# Nanobody substitutions against the HPr domain of DhaM

The target was the HPr domain of DhaM, the phosphoryl donor subunit of PEP-dependent dihydroxyacetone kinase from Pantoea ananatis. The binder was a 120-residue nanobody (VHH).

Target sequence: ARSVTVTIRNHHGLHVRPASRLVAALAGMNADLVLEKQGQCVKPDSLNQIALLQVRCHDAVTLSASGPDAERALAAFESLAAEDFGEH

Starting nanobody: QLQLVESGGGLVQPGGSLRLSCEASGFYVEFYFMGWYRQAPGKQRELVAYIPLFDGPNYADSVKGRFTISRDNAKNTVYLQMNSLRPEDTAIYYCAKGEIRRHRVTVDYWGKGTPVTVSS

Residues are numbered sequentially along each chain, without an antibody numbering scheme. All structures and binding outcomes here were computed, and none was checked by experiment.

The site lay along the target helix carrying Arg72, Ala75, Ala76, Ser79, Leu80 and Glu83, and continued into the loop from Asp84 to His88, with Arg9 and Arg21 nearby. Of the nanobody's binding loops, CDR1 lay against the helix, while CDR2 and CDR3 met its end and the loop beyond. Each candidate was made from the best design so far and compared with it.

## 1. L53K

The substitution L53K, in CDR2, made the nanobody less likely to bind, by the model. Leu53 had rested against the target's Ser79, Leu80 and Glu83. Lysine might have paired with Glu83, but the candidate could not be placed reliably, and the cost of partly burying a charge may have outweighed any attraction. Leu53 stayed.

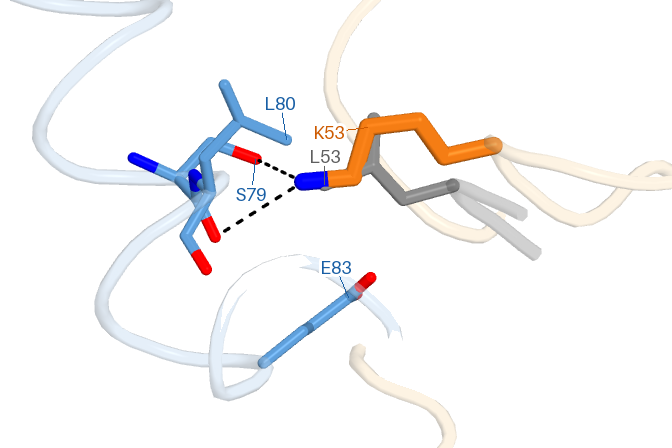
The L53K substitution, with the old side chain in gray, the new one in orange, and target Ser79, Leu80 and Glu83 in blue. In every panel, a dashed line is a polar contact in that particular model; a bond that most other predictions lack is treated as absent in the text.

## 2. F54N

At the next CDR2 position, F54N had a negative predicted effect. The Phe54 ring had packed against the target's Arg21, Phe85 and Gly86. Small, polar asparagine probably could not cover that patch, although no dependable pose was available to show it. Phe54 was retained.

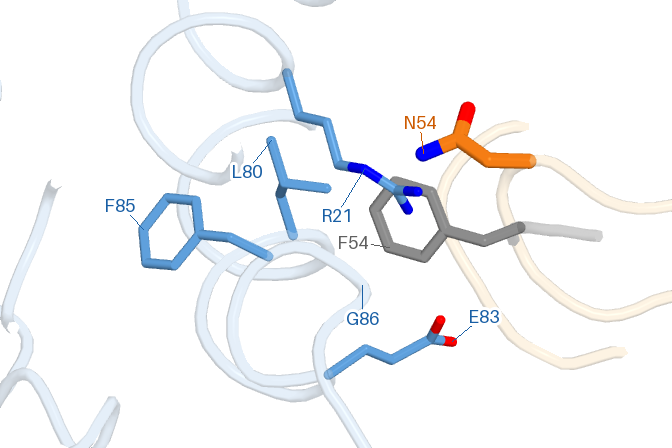
F54N beside target Arg21, Leu80, Glu83, Phe85 and Gly86.

## 3. I100N

I100N, in CDR3, left predicted binding about the same and was not adopted. Ile100 had hydrogen-bonded to the target's Glu83 through its backbone, which asparagine could also do in principle. The new pose was too uncertain to tell whether that bond survived.

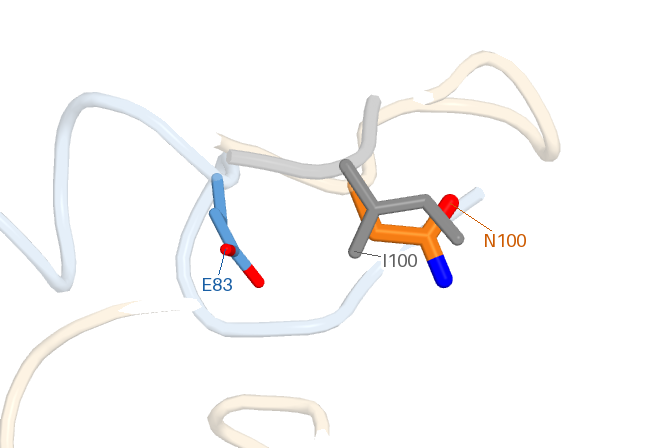
I100N beside target Glu83.

## 4. Y28W

With Y28W in CDR1, the nanobody was more likely to bind, by the model. Tyr28 had lain against the target's Arg72 and Ala75, and tryptophan kept both contacts while reaching Glu71. Its larger ring system plausibly covered more of the helix. Nearby, the binder's Phe31 exchanged contact with target Ala75 for Met29. This candidate became the best design so far.

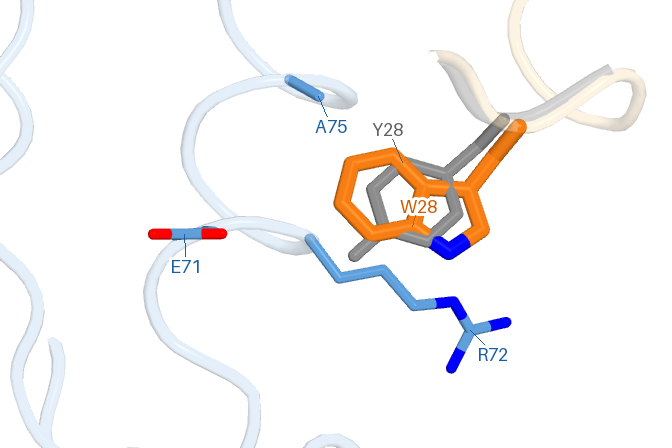
Y28W with target Glu71, Arg72 and Ala75.

## 5. G98L/E99R

The predicted effect of G98L/E99R, in CDR3, was negative. Gly98 had only grazed the target's Glu83, while Glu99 had packed against it. Putting a positive charge near Glu83 looked chemically reasonable, but the candidate had no trustworthy pose, and the contacts did not explain the loss. The pair was set aside.

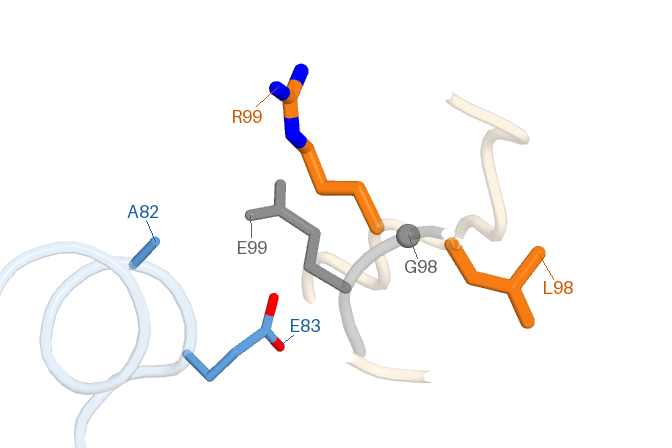
G98L/E99R with target Ala82 and Glu83.

## 6. E30I/F54E

E30I/F54E had a strongly negative predicted effect and was dropped. In CDR1, Glu30 had formed a salt bridge with the target's Arg72, which isoleucine cannot make. In CDR2, a charged group replaced the ring lying against target Arg21, Phe85 and Gly86. Either change could have hurt, and the new arrangement was unresolved.

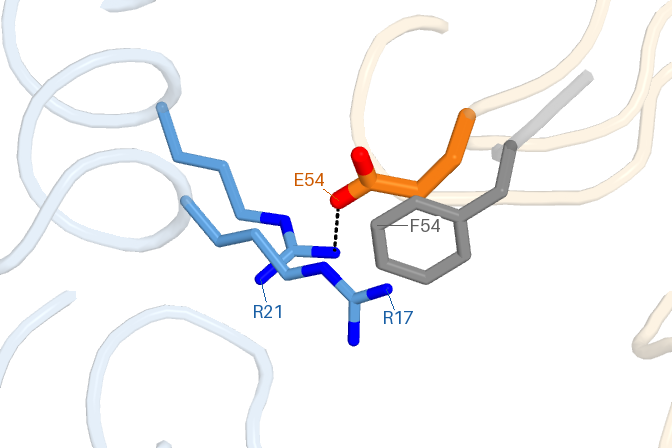
F54E near target Arg17 and Arg21, with the old binder laid onto the new pose.

## 7. F54Y

By the model, F54Y left the nanobody far less likely to bind. Tyrosine only adds a hydroxyl to the ring that had met the target's Arg21, Phe85 and Gly86, yet no reliable pose emerged. The patch may have lacked room or a hydrogen-bond partner for that group. Phe54 stayed.

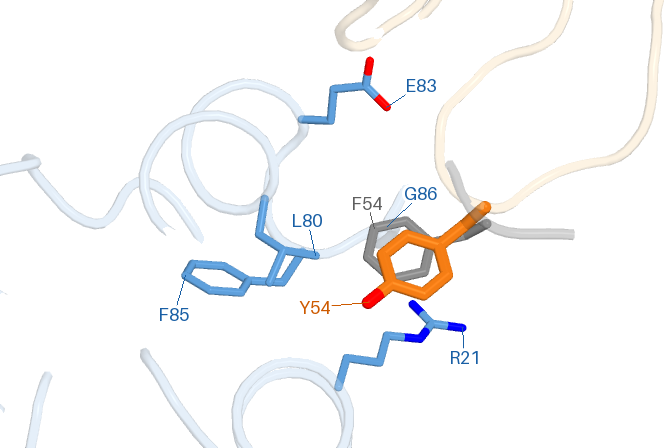
F54Y among target Arg21, Leu80, Glu83, Phe85 and Gly86.

## 8. F33S/E99R

For F33S/E99R, the predicted effect was positive. In CDR1, Phe33 had scarcely reached the target's Glu83, whereas the small serine hydrogen-bonded to it. In CDR3, Arg99 packed against Glu83 as Glu99 had, now with a complementary charge, though without a salt bridge. Both changes plausibly suited this acidic residue, but their shares could not be separated. They joined Trp28 in the best design so far.

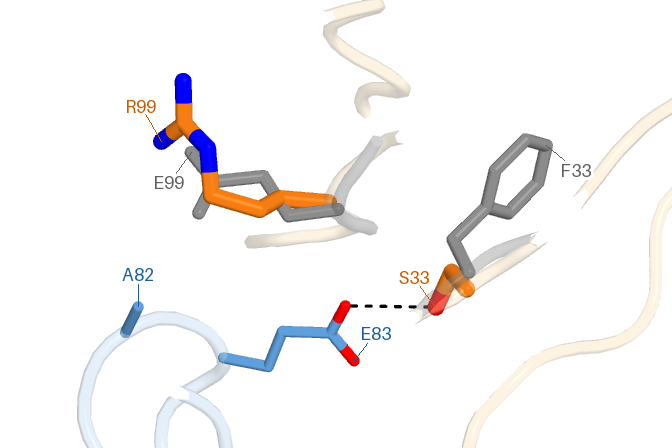
F33S/E99R with target Ala82 and Glu83.

## 9. R102L/H103S

The CDR3 pair R102L/H103S made little difference to the prediction. By this stage Arg102 only brushed the target's His88, and leucine had no consistent contact. His103 had packed against His88, which serine hardly reached. These contacts therefore seemed to contribute little. Neither substitution was kept.

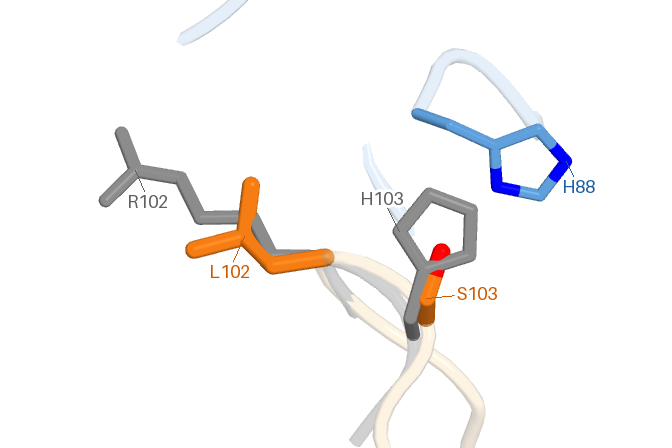
R102L/H103S beside target His88.

## 10. W28E/I100H

With W28E/I100H, the nanobody was about as likely to bind as before, by the model. Glu28 lost tryptophan's contacts with the target's Glu71 and Ala75 but formed a salt bridge with Arg72. His100 preserved the backbone bond to target Glu83. Elsewhere, binder Asp55 gained a hydrogen bond to target His88 and binder Arg102 a salt bridge to target Asp84, while Phe54 lost touch with target Leu80. New polar contacts may have offset the lost packing. Trp28 and Ile100 remained.

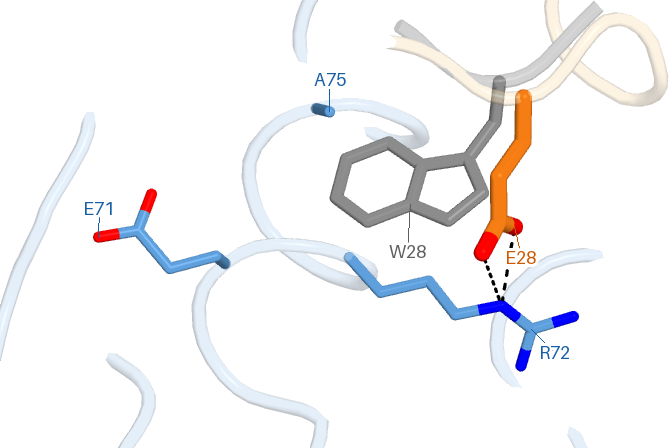
W28E with target Glu71, Arg72 and Ala75.

## 11. R99K/R101D

R99K/R101D, in CDR3, made binding less likely in the model and was discarded. Lys99 shifted from the target's Glu83 to Ala82, bonding to its backbone but approaching the like charge of Arg9. Arg101 had also been near target Arg9, but it had a salt bridge with Asp84, whereas Asp101 held no lasting contact. The binder also lost Ile100's backbone bond to Glu83, Phe31's contact with Met29 and His103's with His88. Losing the salt bridge was a plausible cause, though it was not isolated.

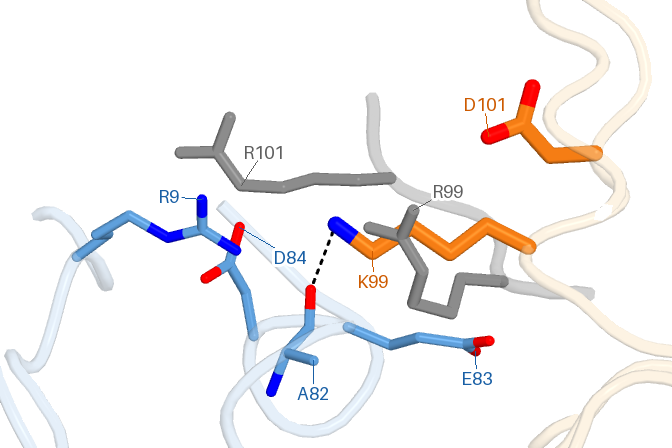
R99K/R101D with target Arg9, Ala82, Glu83 and Asp84.

## 12. Y32L

The predicted effect of Y32L, in CDR1, was roughly neutral. Tyr32 had leaned on the target's Ser79, which leucine only skimmed. Binder Arg99 gained contact with target Ala82, and binder Leu53 lost contact with target Glu83. The ring at position 32 appeared dispensable, but the best design so far was unchanged.

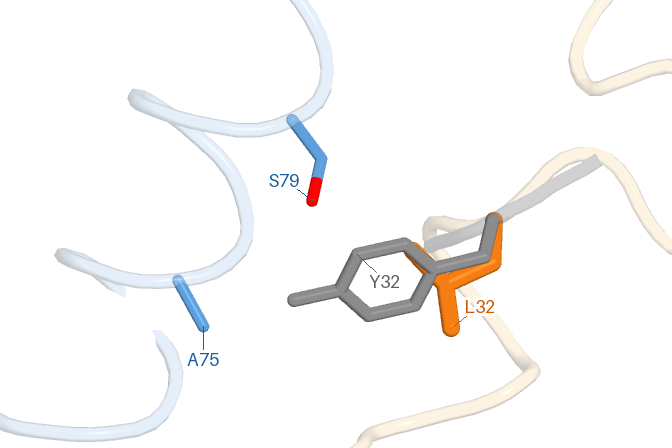
Y32L near target Ala75 and Ser79.

## 13. R99L

R99L produced a candidate less likely to bind, by the model. Leucine still packed against the target's Glu83 and also met Ala82, so extra contact did not ensure a better result. A reasonable inference was that arginine's positive charge helped beside the acidic Glu83. Arg99 was kept.

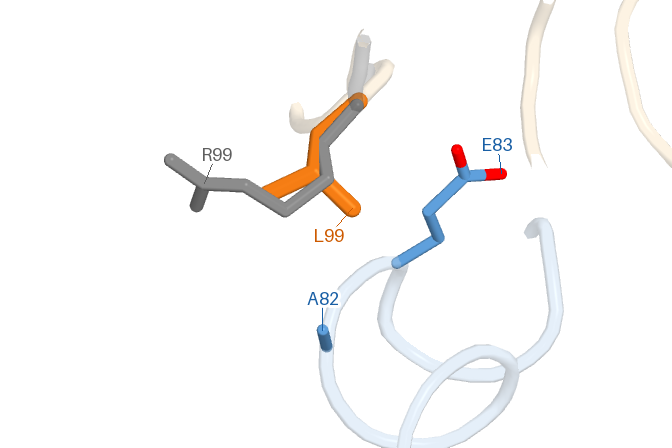
R99L beside target Ala82 and Glu83.

## 14. F54E/R101Y

The model rated F54E/R101Y far less likely to bind. The pair removed both the ring that sat against the target's Arg21, Leu80, Phe85 and Gly86 and the charge that paired with Asp84. With no credible pose, the damage could not be divided between them. Both substitutions were dropped.

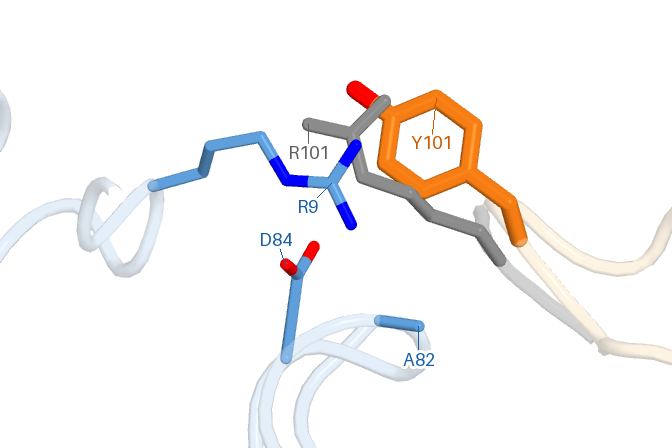
R101Y with target Arg9, Ala82 and Asp84.

## 15. Y32S/F54I

Predicted binding held about level with Y32S/F54I. Ser32 gave up contact with the target's Ser79, which binder Leu53 picked up, and binder Arg102 settled against target His88. Ile54 no longer reached target Phe85 but still met Arg21, Leu80 and Gly86. This suggested that hydrophobic bulk mattered more than aromaticity at position 54. The pair was not carried forward.

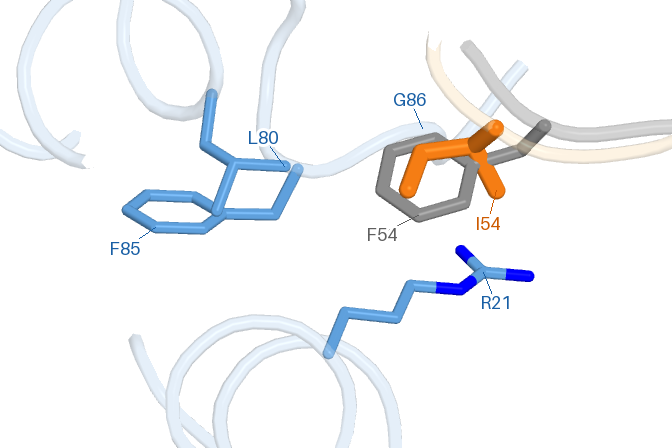
F54I among target Arg21, Leu80, Phe85 and Gly86.

## 16. Y32F/I100P

Y32F/I100P had a large negative predicted effect and was rejected. Tyr32 had contacted the target's Ser79, and Ile100's backbone had bonded to Glu83; the new contacts could not be established. Proline was the likelier cause, since it lacks a backbone amide hydrogen and constrains the loop, and position 32 had tolerated larger changes.

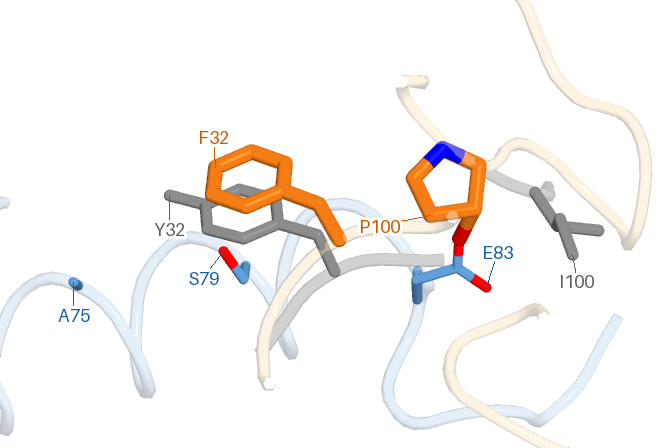
Y32F/I100P with target Ala75, Ser79 and Glu83.

## 17. G98L

On its own, G98L had a slightly positive predicted effect. Like glycine, leucine made only glancing contact with the target's Glu83, so the contacts did not explain the gain; it may have steadied CDR3. The same substitution had been part of an unfavorable pair in candidate 5, when position 33 was still phenylalanine, suggesting that its surroundings mattered. Leu98 entered the best design so far.

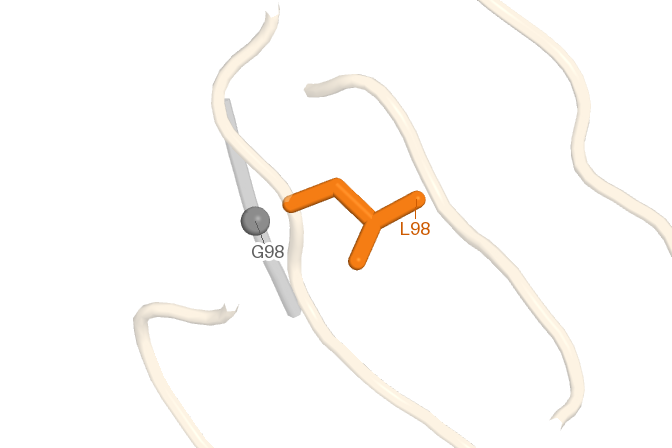
G98L, with no target residue close enough to be drawn.

## 18. F54Q

F54Q made the nanobody much less likely to bind, by the model. Glutamine hydrogen-bonded to the target's Arg21 and still packed against it and Gly86, but lost Leu80 and Phe85. The new bond apparently could not repay the loss of hydrophobic packing. Phe54 remained.

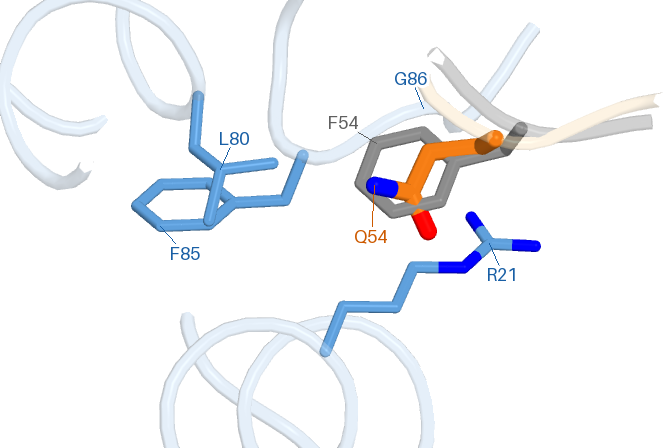
F54Q among target Arg21, Leu80, Phe85 and Gly86.

## 19. S33K/R101D

For S33K/R101D, the predicted effect was strongly negative. Lys33 replaced serine's hydrogen bond to the target's Glu83 with a salt bridge, while Asp101 lost arginine's contacts with Arg9 and Asp84. Binder Phe31 traded target Met29 for Ala75, and Ile100 gained packing on target Ala82 and Glu83, but Tyr32 and Phe54 lost target Ser79 and Leu80, respectively. Both candidates containing R101D fared poorly, consistent with an acid being unwelcome near Asp84, though the longer lysine may also have disturbed the fit. The pair was not kept.

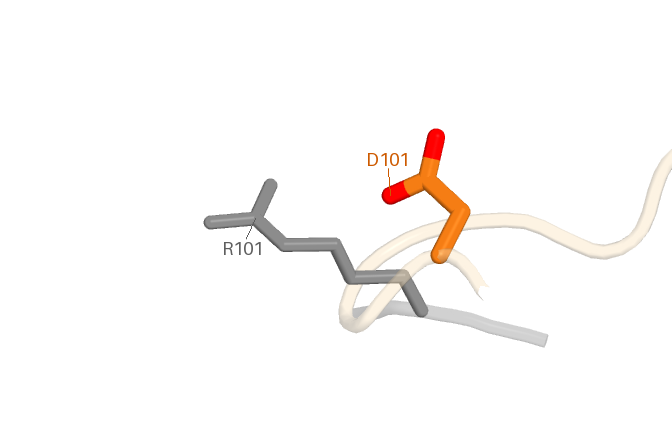
R101D, with the old binder laid onto the new pose and no target residue close enough to be drawn.

## The best design and what the target wants

Candidate 17 was the best overall, carrying Y28W/F33S/G98L/E99R. By the model, it was far more likely to bind than the starting nanobody, and its interface was predicted with moderate confidence.

Final nanobody: QLQLVESGGGLVQPGGSLRLSCEASGFWVEFYSMGWYRQAPGKQRELVAYIPLFDGPNYADSVKGRFTISRDNAKNTVYLQMNSLRPEDTAIYYCAKLRIRRHRVTVDYWGKGTPVTVSS

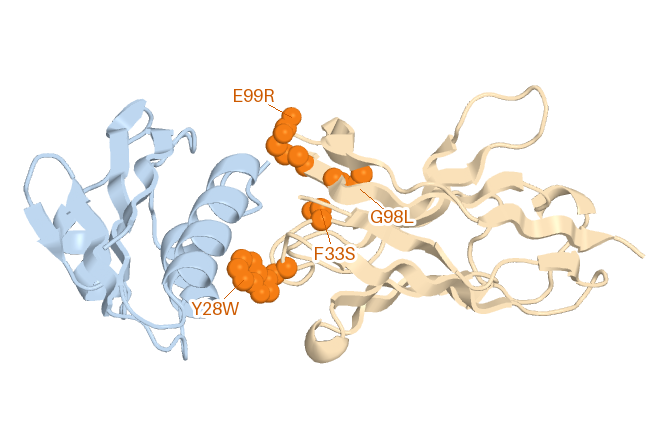
The whole final complex, with the target in pale blue, the binder in pale orange, and side chains that differ from the start as orange spheres.

Along the target helix, the predictions favored broad packing from CDR1. Tryptophan outperformed tyrosine at position 28, although glutamate was tolerated there alongside I100H. Glu30 paired with target Arg72, and Phe31 covered target Met29, Arg72 and Ala76, but neither was tested alone.

Around the target's acidic Glu83 and Asp84, they favored hydrogen-bond donors and well-placed positive charge: serine at binder position 33, arginine at 99 and 101, and a backbone at 100 able to bond to Glu83. Leucine at 98 added a little in that setting, while positions 32, 102 and 103 appeared permissive.

In CDR2, they favored hydrophobic side chains: leucine over lysine at 53, and phenylalanine, or perhaps isoleucine, at 54 against the target's Arg21, Leu80 and neighboring loop. The clearest things to avoid were polar or charged groups at 54, even tyrosine's hydroxyl, followed by lysine at 53 and leucine at 99. Paired substitutions also argued against proline at 100 and against giving up Arg101.